# Shaping a minibinder against a DUF77 domain protein

The target is a DUF77 domain protein from Campylobacterales, and the sequence used here may be one domain of the full protein.

Target sequence: MSVIMELCVFSISGSLSKSKEVKAILQAFDKRGIKYELNPMGTCVECKNMKKATKILRLASKSIDAQRFYIVAKFDCYKGRKKSMQDKVKSVKDDLSNISEGS

The site combines a β-strand, Arg68 to Asp76, with a neighbouring helix that presents Met50, Lys51, Thr54, Leu57 and Arg58. The binder is a miniprotein of 83 residues.

Starting design: NDNDDEEIDALMEVDLNMTPEAGRAAAARLRARLRRLISEGIVRIRSGPGGSPDSYRITVSARLSTNRQLFEVLEAVLAAVDA

Predicted starting complex, target first:
């Protein structure tokens, strides 16, 4: 089963900025060769299966430099065909171009 | 993992979207595997039809005080979806 995971991890203790926590996680991803895409909505990671997705979540939770943190993970678990992250981004751009007609 | 007993304060929300047949089976497996944590009020599971006839949504909400609890929830999600 192919999986796309949207991930947000950030501190809720109030003493650390979200930029700092995200950098630590992304450095851990870079070290492990994990491919990801940053966007305004969060960090997108394309995985072959749920096993790899949960390992990546486990890595994120261990990499955050905070005493208290939020983990929000959204999984699209489609069977069969799956669009790549690049295809997903292109599709959104095309939709936004159509929406601009309303201005 | 030597840090499994490490104290944390994590709010976790996991959202799963799948077909209704797969979703009903996964929700049942999640509830069975996380029964203790649900009864203790640590985990809450909501499930039902999604926004379209071909979708089923499962939301797992948890407040976790150790890495062991966090990894237990993640393993339950994996086992429920991967079965």
């Amino acid at each position: 089963m192919s999986v796309i995971m949207e991930l947000c991890v950030f501190s809720i203790s109030g003493s650390l900025s979200k930029s700092k926590e995200v950098k630590a996680i992304l450095q851990a991803f870079d070290k492990r060769g994990i491919k990801y895409e940053l966007n305004p909505m969060g960090t997108c990671v394309e995985c072959k299966n749920m096993k790899k997705a949960t390992k990546i979540l486990r890595l994120a939770s261990k990499s955050i430099d905070a005493q208290r943190f939020y983990i929000v993970a959204k999984f699209d678990c489609y069977k069969g065909r799956k669009k790549s992250m690049q295809d997903k981004v292109k599709s959104v751009k095309d939709d936004l171009s159509n929406i601009s007609e309303g201005s | 993992n030597d840090n499994d007993d490490e104290e944390i304060d994590a709010l976790m929300e996991v959202d799963l979207n799948m077909t209704p047949e797969a979703g009903r089976a996964a929700a049942a497996r999640l509830r069975a595997r996380l029964r203790r944590l649900i009864s203790e009020g640590i985990v809450r599971i909501r499930s039902g039809p999604g926004g379209s006839p071909d979708s089923y949504r499962i939301t797992v909400s948890a407040r976790l005080s150790t890495n062991r609890q966090l990894f237990e929830v993640l393993e339950a999600v994996l086992a429920a979806v991967d079965a």

All structures and changes in binding described here are computational predictions, not experimental observations.

The binder's first strand pairs with the target strand through backbone hydrogen bonds, while its second helix lies against the target helix. Every substitution is in the binder, and each variant is made from, and compared with, the best design so far.

## The strand centre and the second helix

The first variant combines E13F and F71D. Binder Glu13, midway along the first strand, makes backbone hydrogen bonds with target Ile71 and Ala73, while binder Phe71, in the second helix, rests against target Arg58 and Lys62. The modelled interaction gets stronger, and both substitutions are carried forward.

Phe13 keeps the backbone pairing and adds packing against target Tyr70, Asp71 forms a salt bridge with target Arg58, and binder Thr19 comes to rest on target Tyr78. An aromatic ring suits a neighbouring tyrosine, and a carboxylate suits an arginine, but neither substitution can be credited alone.

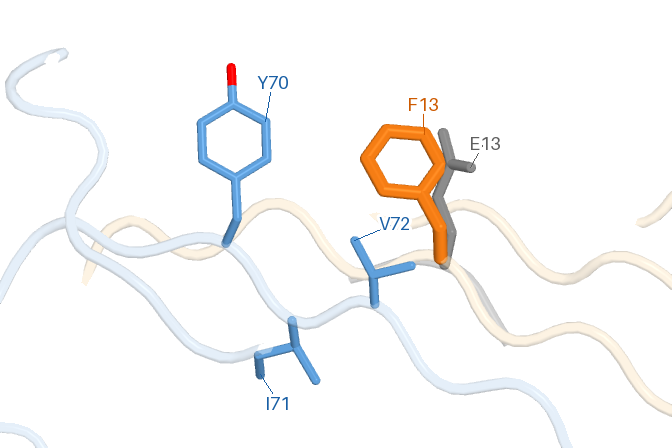
E13F is shown with the old side chain in gray, the new one in orange, and target Tyr70, Ile71 and Val72 in blue. Only one of the repeated predictions is pictured each time, with dashes for its possible hydrogen bonds; some don't hold up in repeat predictions, and the text doesn't count them.

One helical turn beyond Asp71, E75I replaces a glutamate that only grazes target Arg58. The modelled interaction stays about the same, and Glu75 is retained. Isoleucine finds no lasting contact with the target, which suggests a peripheral position.

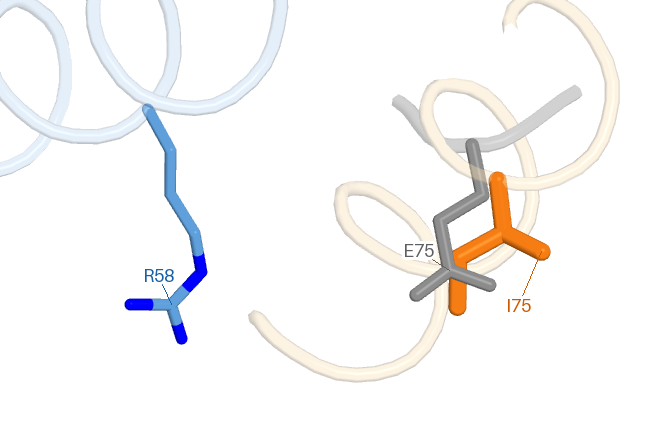
E75I is shown beside target Arg58.

E7Y and N67H alter a loop residue that brushes target Gln67 and a helix residue that just reaches target Lys62. The pair makes little difference to the modelled interaction and is set aside. Tyr7 remains marginal, His67 packs against target Lys62, and binder Ala83 gains a backbone hydrogen bond to target Lys79. These contacts at the rim apparently add little.

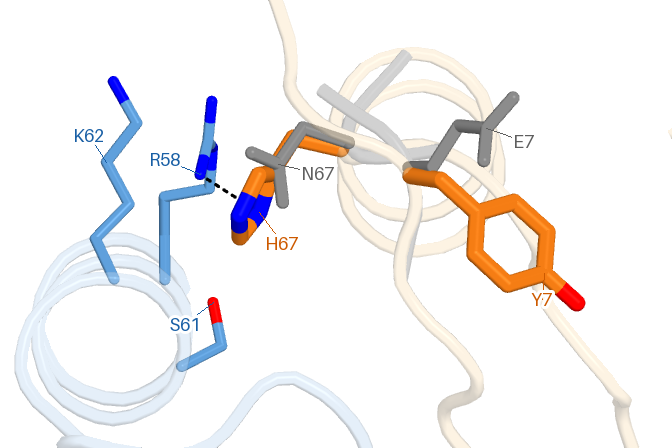
The variant with N67H and E7Y is shown near target Arg58, Ser61 and Lys62.

F13R exchanges the ring lying against target Tyr70 for a long, positive side chain. The strength of the modelled interaction is essentially unchanged, so Phe13 stays. Arg13 loses the packing but preserves the backbone bonds to target Ile71 and Ala73, implying that the aromatic contact is dispensable.

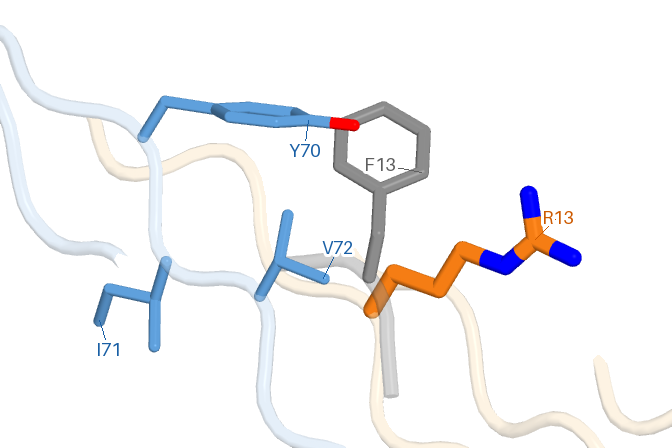
F13R is shown with target Tyr70, Ile71 and Val72.

D71Q removes the charge from the aspartate that forms a salt bridge with target Arg58. The modelled interaction holds steady, and Asp71 is kept. Gln71 only skims the arginine, and the packing of binder Leu11 on target Ile12 and of binder Val81 on target Met50 is lost. Since the salt bridge also seems dispensable, the earlier gain may owe something to removing binder Glu13 or Phe71, although no variant tests this directly.

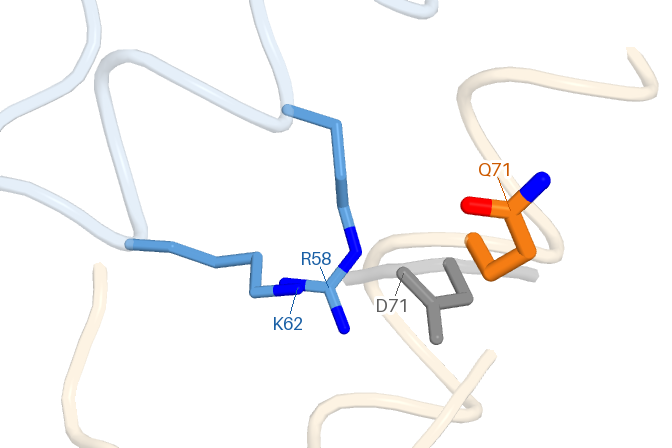
D71Q is shown with target Arg58 and Lys62.

N67G strips away the helix side chain that lightly touches target Lys62. No appreciable change in the modelled interaction follows, and Asn67 remains. Glycine has no stable target contact. With asparagine, histidine and glycine all faring alike, this position seems to contribute little in this background.

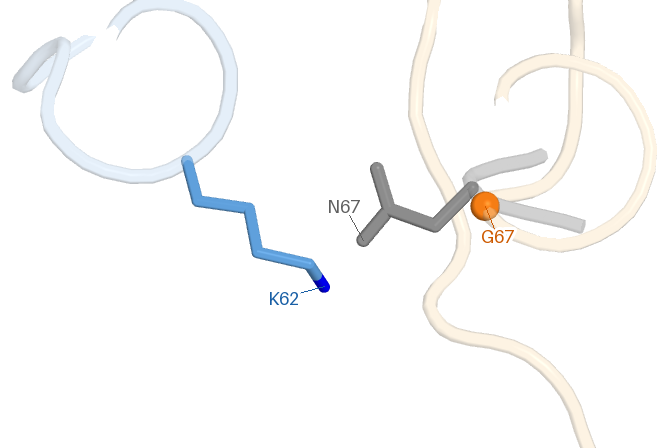
N67G is shown beside target Lys62.

## The strand ends and nearby loops

I8L and T19W change the loops on either side of the first strand, where binder Ile8 meets target Phe69 and binder Thr19 meets target Tyr78 and Arg81. The modelled interaction is about as strong as before, and neither substitution is kept. Leu8 still contacts target Phe69, while Trp19 retains only target Tyr78. Binder Leu11 and Met18 lose their packing on target Ile12 and Cys77, respectively, which may offset any benefit of the larger ring.

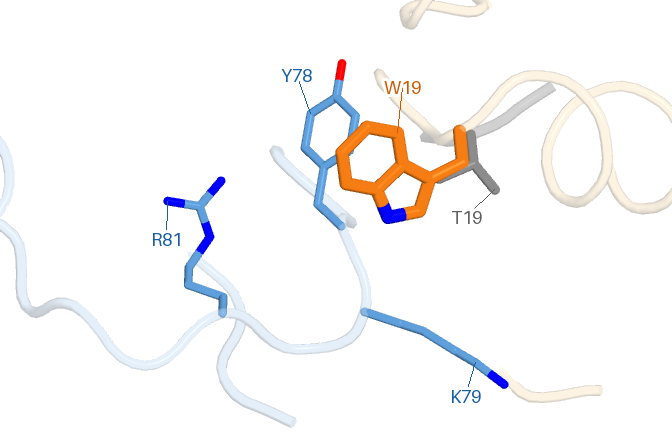
T19W is shown with target Tyr78, Lys79 and Arg81.

Binder Leu16 sits against target Phe75, and L16M makes this side chain more flexible. The modelled interaction scarcely changes, so leucine stays. Methionine contacts the same ring, as is reasonable for a nonpolar residue of similar size.

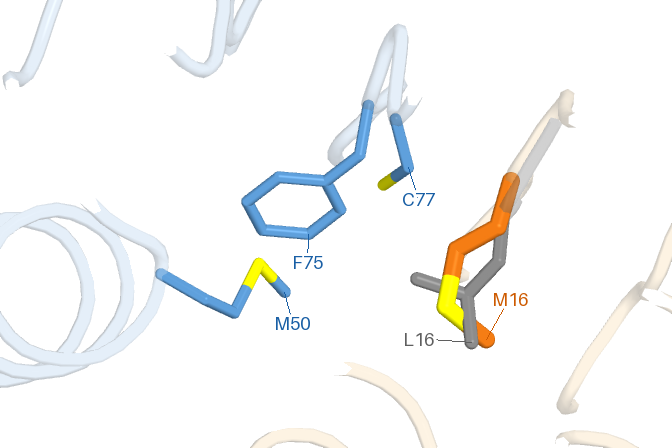
L16M is shown among target Met50, Phe75 and Cys77.

At the end of the strand, M18E puts a charge where methionine touches target Cys77. This leaves the modelled interaction much as it was, and Met18 is retained. Glutamate also packs against the cysteine, so the contact does not appear to require a wholly nonpolar side chain.

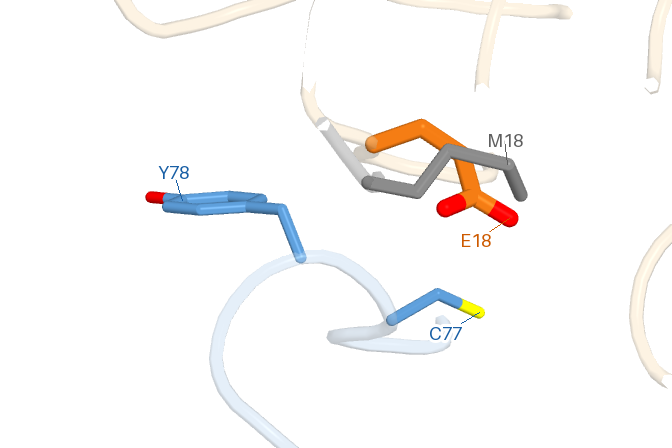
M18E is shown beside target Cys77 and Tyr78.

T19I and S55E alter the threonine resting on target Tyr78 and Arg81 and a loop serine at the fringe of the same tyrosine. The modelled interaction is neither clearly stronger nor weaker, and the pair is dropped. Ile19 contacts target Tyr78 but not Arg81, while Glu55 stays at the fringe. Neither finds a new partner, which may explain the result.

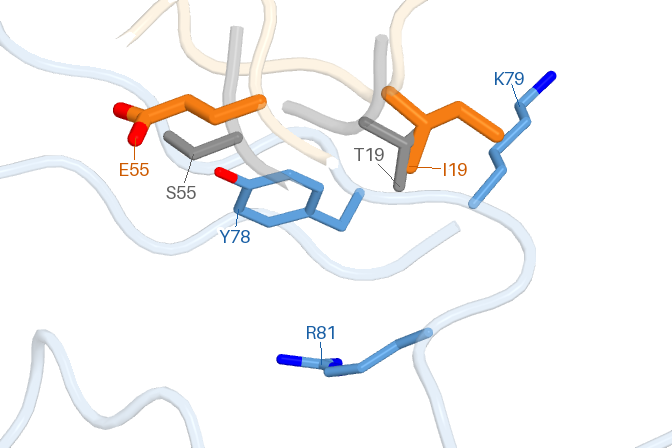
T19I and S55E are shown with target Tyr78, Lys79 and Arg81.

L16F places an aromatic ring where leucine meets target Phe75. The modelled interaction remains comparable, and Leu16 is kept. Phe16 reaches target Met50 as well as Phe75, but the position seems equally well served by leucine, methionine or phenylalanine.

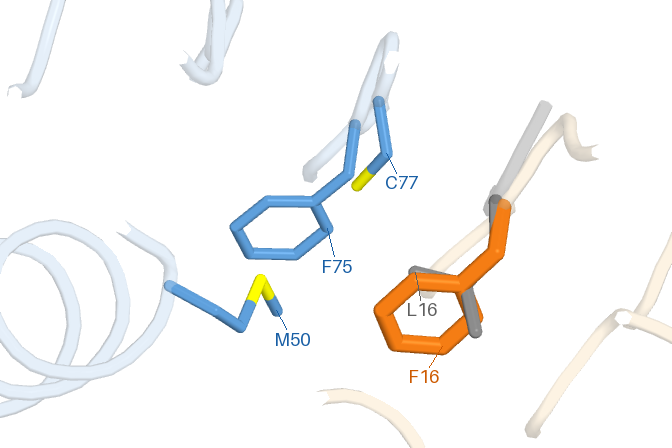
L16F is shown among target Met50, Phe75 and Cys77.

## The paired strands and the facing helices

D15E lengthens an acidic side chain by one methylene group. Binder Asp15 lies against target Lys74, with backbone hydrogen bonds to target Ala73 and Phe75. The modelled interaction strengthens, and Glu15 joins the best design so far. Its contacts are the same, although binder Asn17 gains a hydrogen bond to the backbone of target Phe75. The longer side chain may suit the positive lysine better, but no salt bridge appears, so this explanation is tentative.

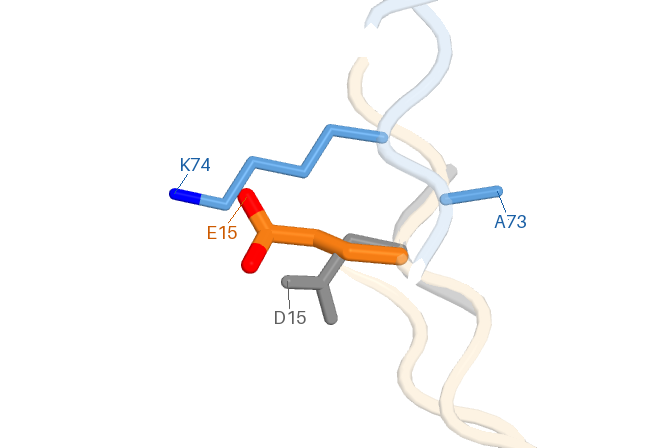
D15E is shown with target Ala73 and Lys74.

In the second helix, L74S replaces a leucine nestled against target Leu57 and Arg58 with a small polar residue. The modelled interaction gets weaker, and Leu74 stays. Serine touches target Thr54 instead, and the added hydrogen bond from binder Asn17 to target Phe75 disappears. Leucine probably supplies nonpolar bulk between the helices that serine cannot replace.

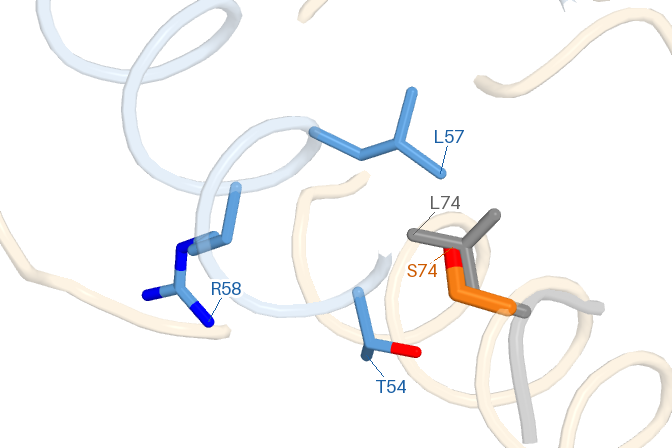
L74S is shown with target Thr54, Leu57 and Arg58.

V14L enlarges a strand residue that contacts target Phe75. The result is a stronger modelled interaction, and Leu14 is carried forward. Its partner is still the same phenylalanine, so the contacts alone do not explain the gain. Leucine's longer reach may fill the space beside the ring more completely.

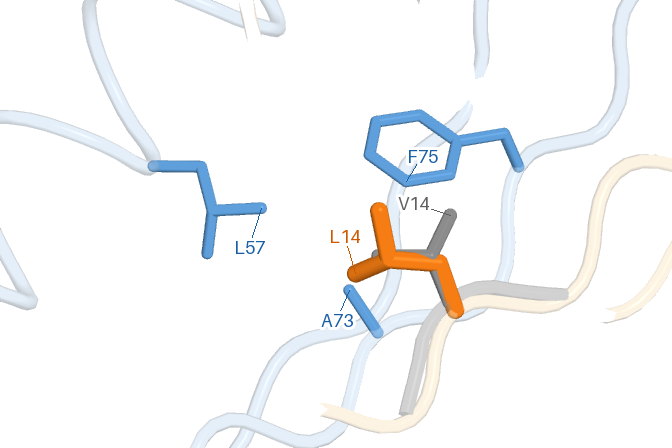
V14L is shown among target Leu57, Ala73 and Phe75.

On the same face of the strand, M12R introduces a charge where methionine packs against target Ile71. The modelled interaction weakens, so Met12 is retained. Arg12 makes no persistent target contact, and the binder sits differently on the target. A likely cause is the cost of burying a charge against a nonpolar surface, though the shift makes a purely local explanation uncertain.

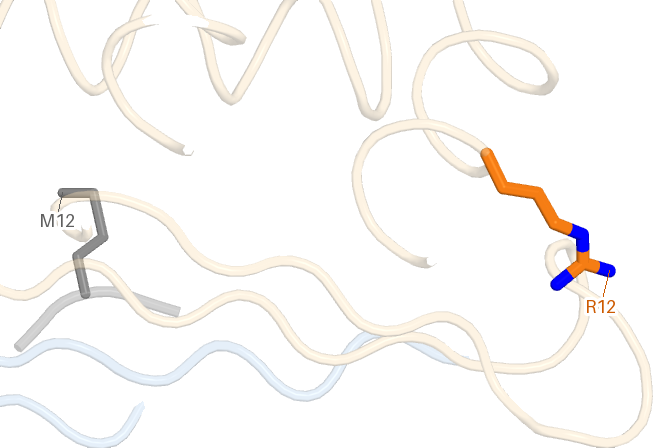
M12R is shown with the old binder superimposed on the new pose and no target residue close enough to draw.

L78A shortens a helix side chain that lies against target Met50 and Lys51. The modelled interaction gets much stronger, and Ala78 is adopted. Alanine keeps both partners and adds target Thr54. Further along the helix, binder Asn67 gains a hydrogen bond to target Arg58, and binder Leu70 now packs against target Arg58 and Ile71. When a smaller residue brings new contacts several turns away, a plausible inference is that the larger one holds the helices apart.

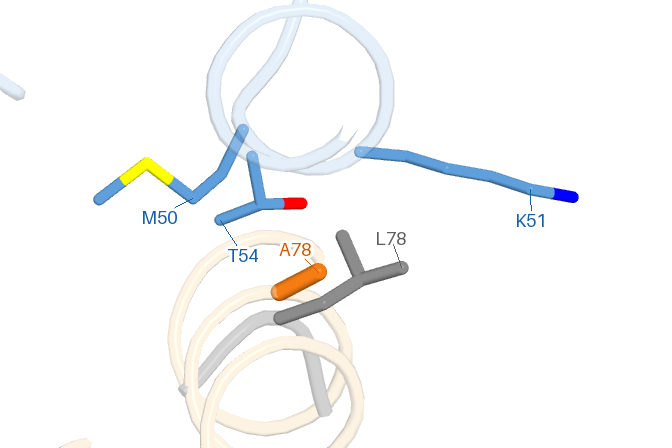
L78A is shown with target Met50, Lys51 and Thr54.

## The outer strand face and the rim

F13V and V81L alter both strand and helix. In the best design so far, binder Phe13 contacts target Ile71 and Ala73 through its backbone and no longer packs against target Tyr70, while binder Val81 touches target Met50 and Cys77. The modelled interaction shows little change, and neither substitution is kept. Val13 preserves the pairing, consistent with a mainly backbone role. Leu81 keeps its neighbours and adds a backbone hydrogen bond to target Lys79, without evident benefit.

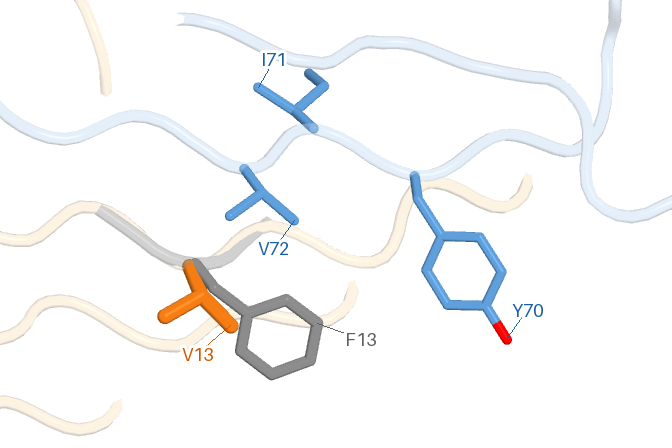
F13V is shown with target Tyr70, Ile71 and Val72.

D9N neutralizes an aspartate that packs and forms a salt bridge with target Arg68, its backbone paired with target Gln67 and Phe69. The modelled interaction is about the same, so Asp9 remains. Asparagine keeps everything but the salt bridge. A close approach between binder Arg63 and target Arg68 also disappears, so reduced repulsion may balance the lost attraction.

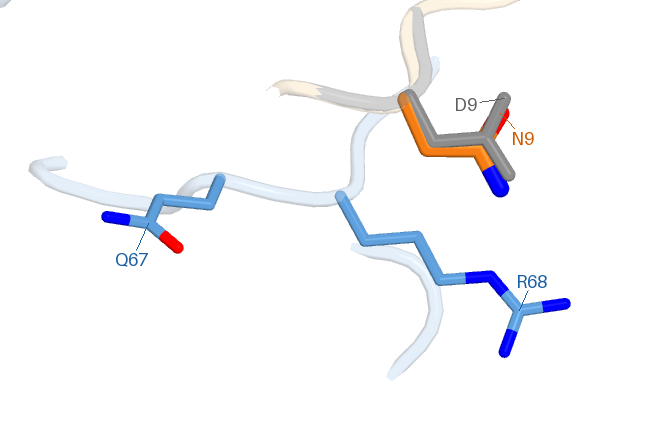
D9N is shown near target Gln67 and Arg68, with the old binder superimposed on the new pose.

S55W puts a bulky ring in place of the loop serine, which now forms a hydrogen bond with target Tyr78. The modelled interaction is largely unaffected, and Ser55 stays. Tryptophan settles into no regular contact with the target, suggesting that this peripheral bond is worth little.

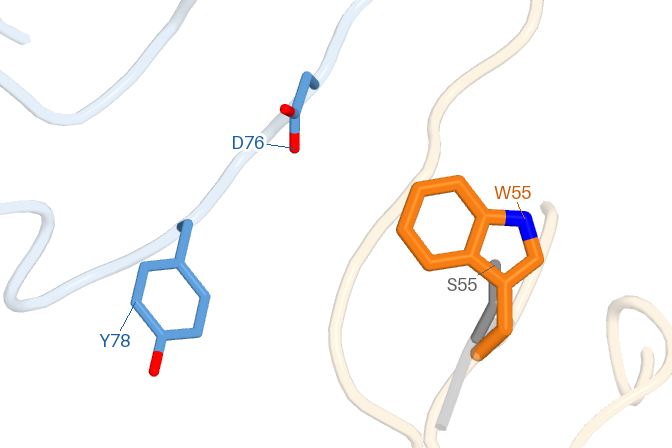
S55W is shown with target Asp76 and Tyr78.

## The interface as a whole

The best design overall carries E13F, V14L, D15E, F71D and L78A. Its modelled interaction is much stronger than that of the starting design, and its interface is predicted with confidence.

Final design: NDNDDEEIDALMFLELNMTPEAGRAAAARLRARLRRLISEGIVRIRSGPGGSPDSYRITVSARLSTNRQLDEVLEAVAAAVDA

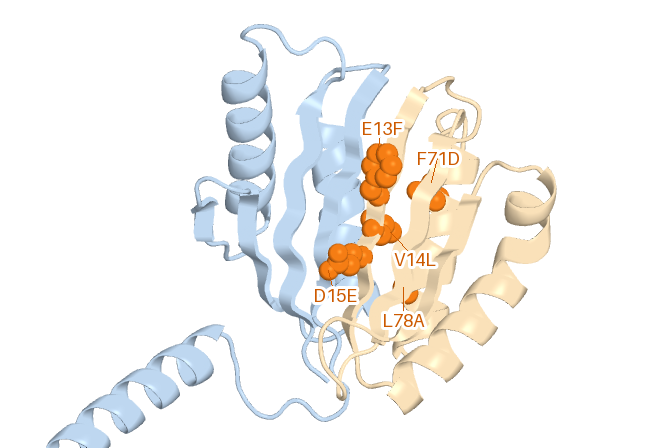
The final complex is shown with the target in pale blue, the binder in pale orange, and side chains that differ from the start as orange spheres.

For this target, the predictions favor a binder strand whose backbone pairs with the target from Gln67 to Cys77 and whose inward face is nonpolar. That means methionine at binder position 12 against target Ile71, and leucine in preference to valine at 14 against target Phe75. Leucine, methionine or phenylalanine serves at 16. On the other face, glutamate is preferred to aspartate at binder position 15, beside target Lys74, while position 13 accepts phenylalanine, arginine or valine.

Along the binder helix, the predictions favor matching size to the available space: leucine at 74, near target Leu57 and Arg58, but alanine at 78, facing target Met50, Lys51 and Thr54. Aspartate or glutamine serves at binder position 71. The substitutions to avoid are those placing a charged arginine at 12 or a small polar serine at 74, and extra bulk in the surrounding loops brings no predicted gain in binding.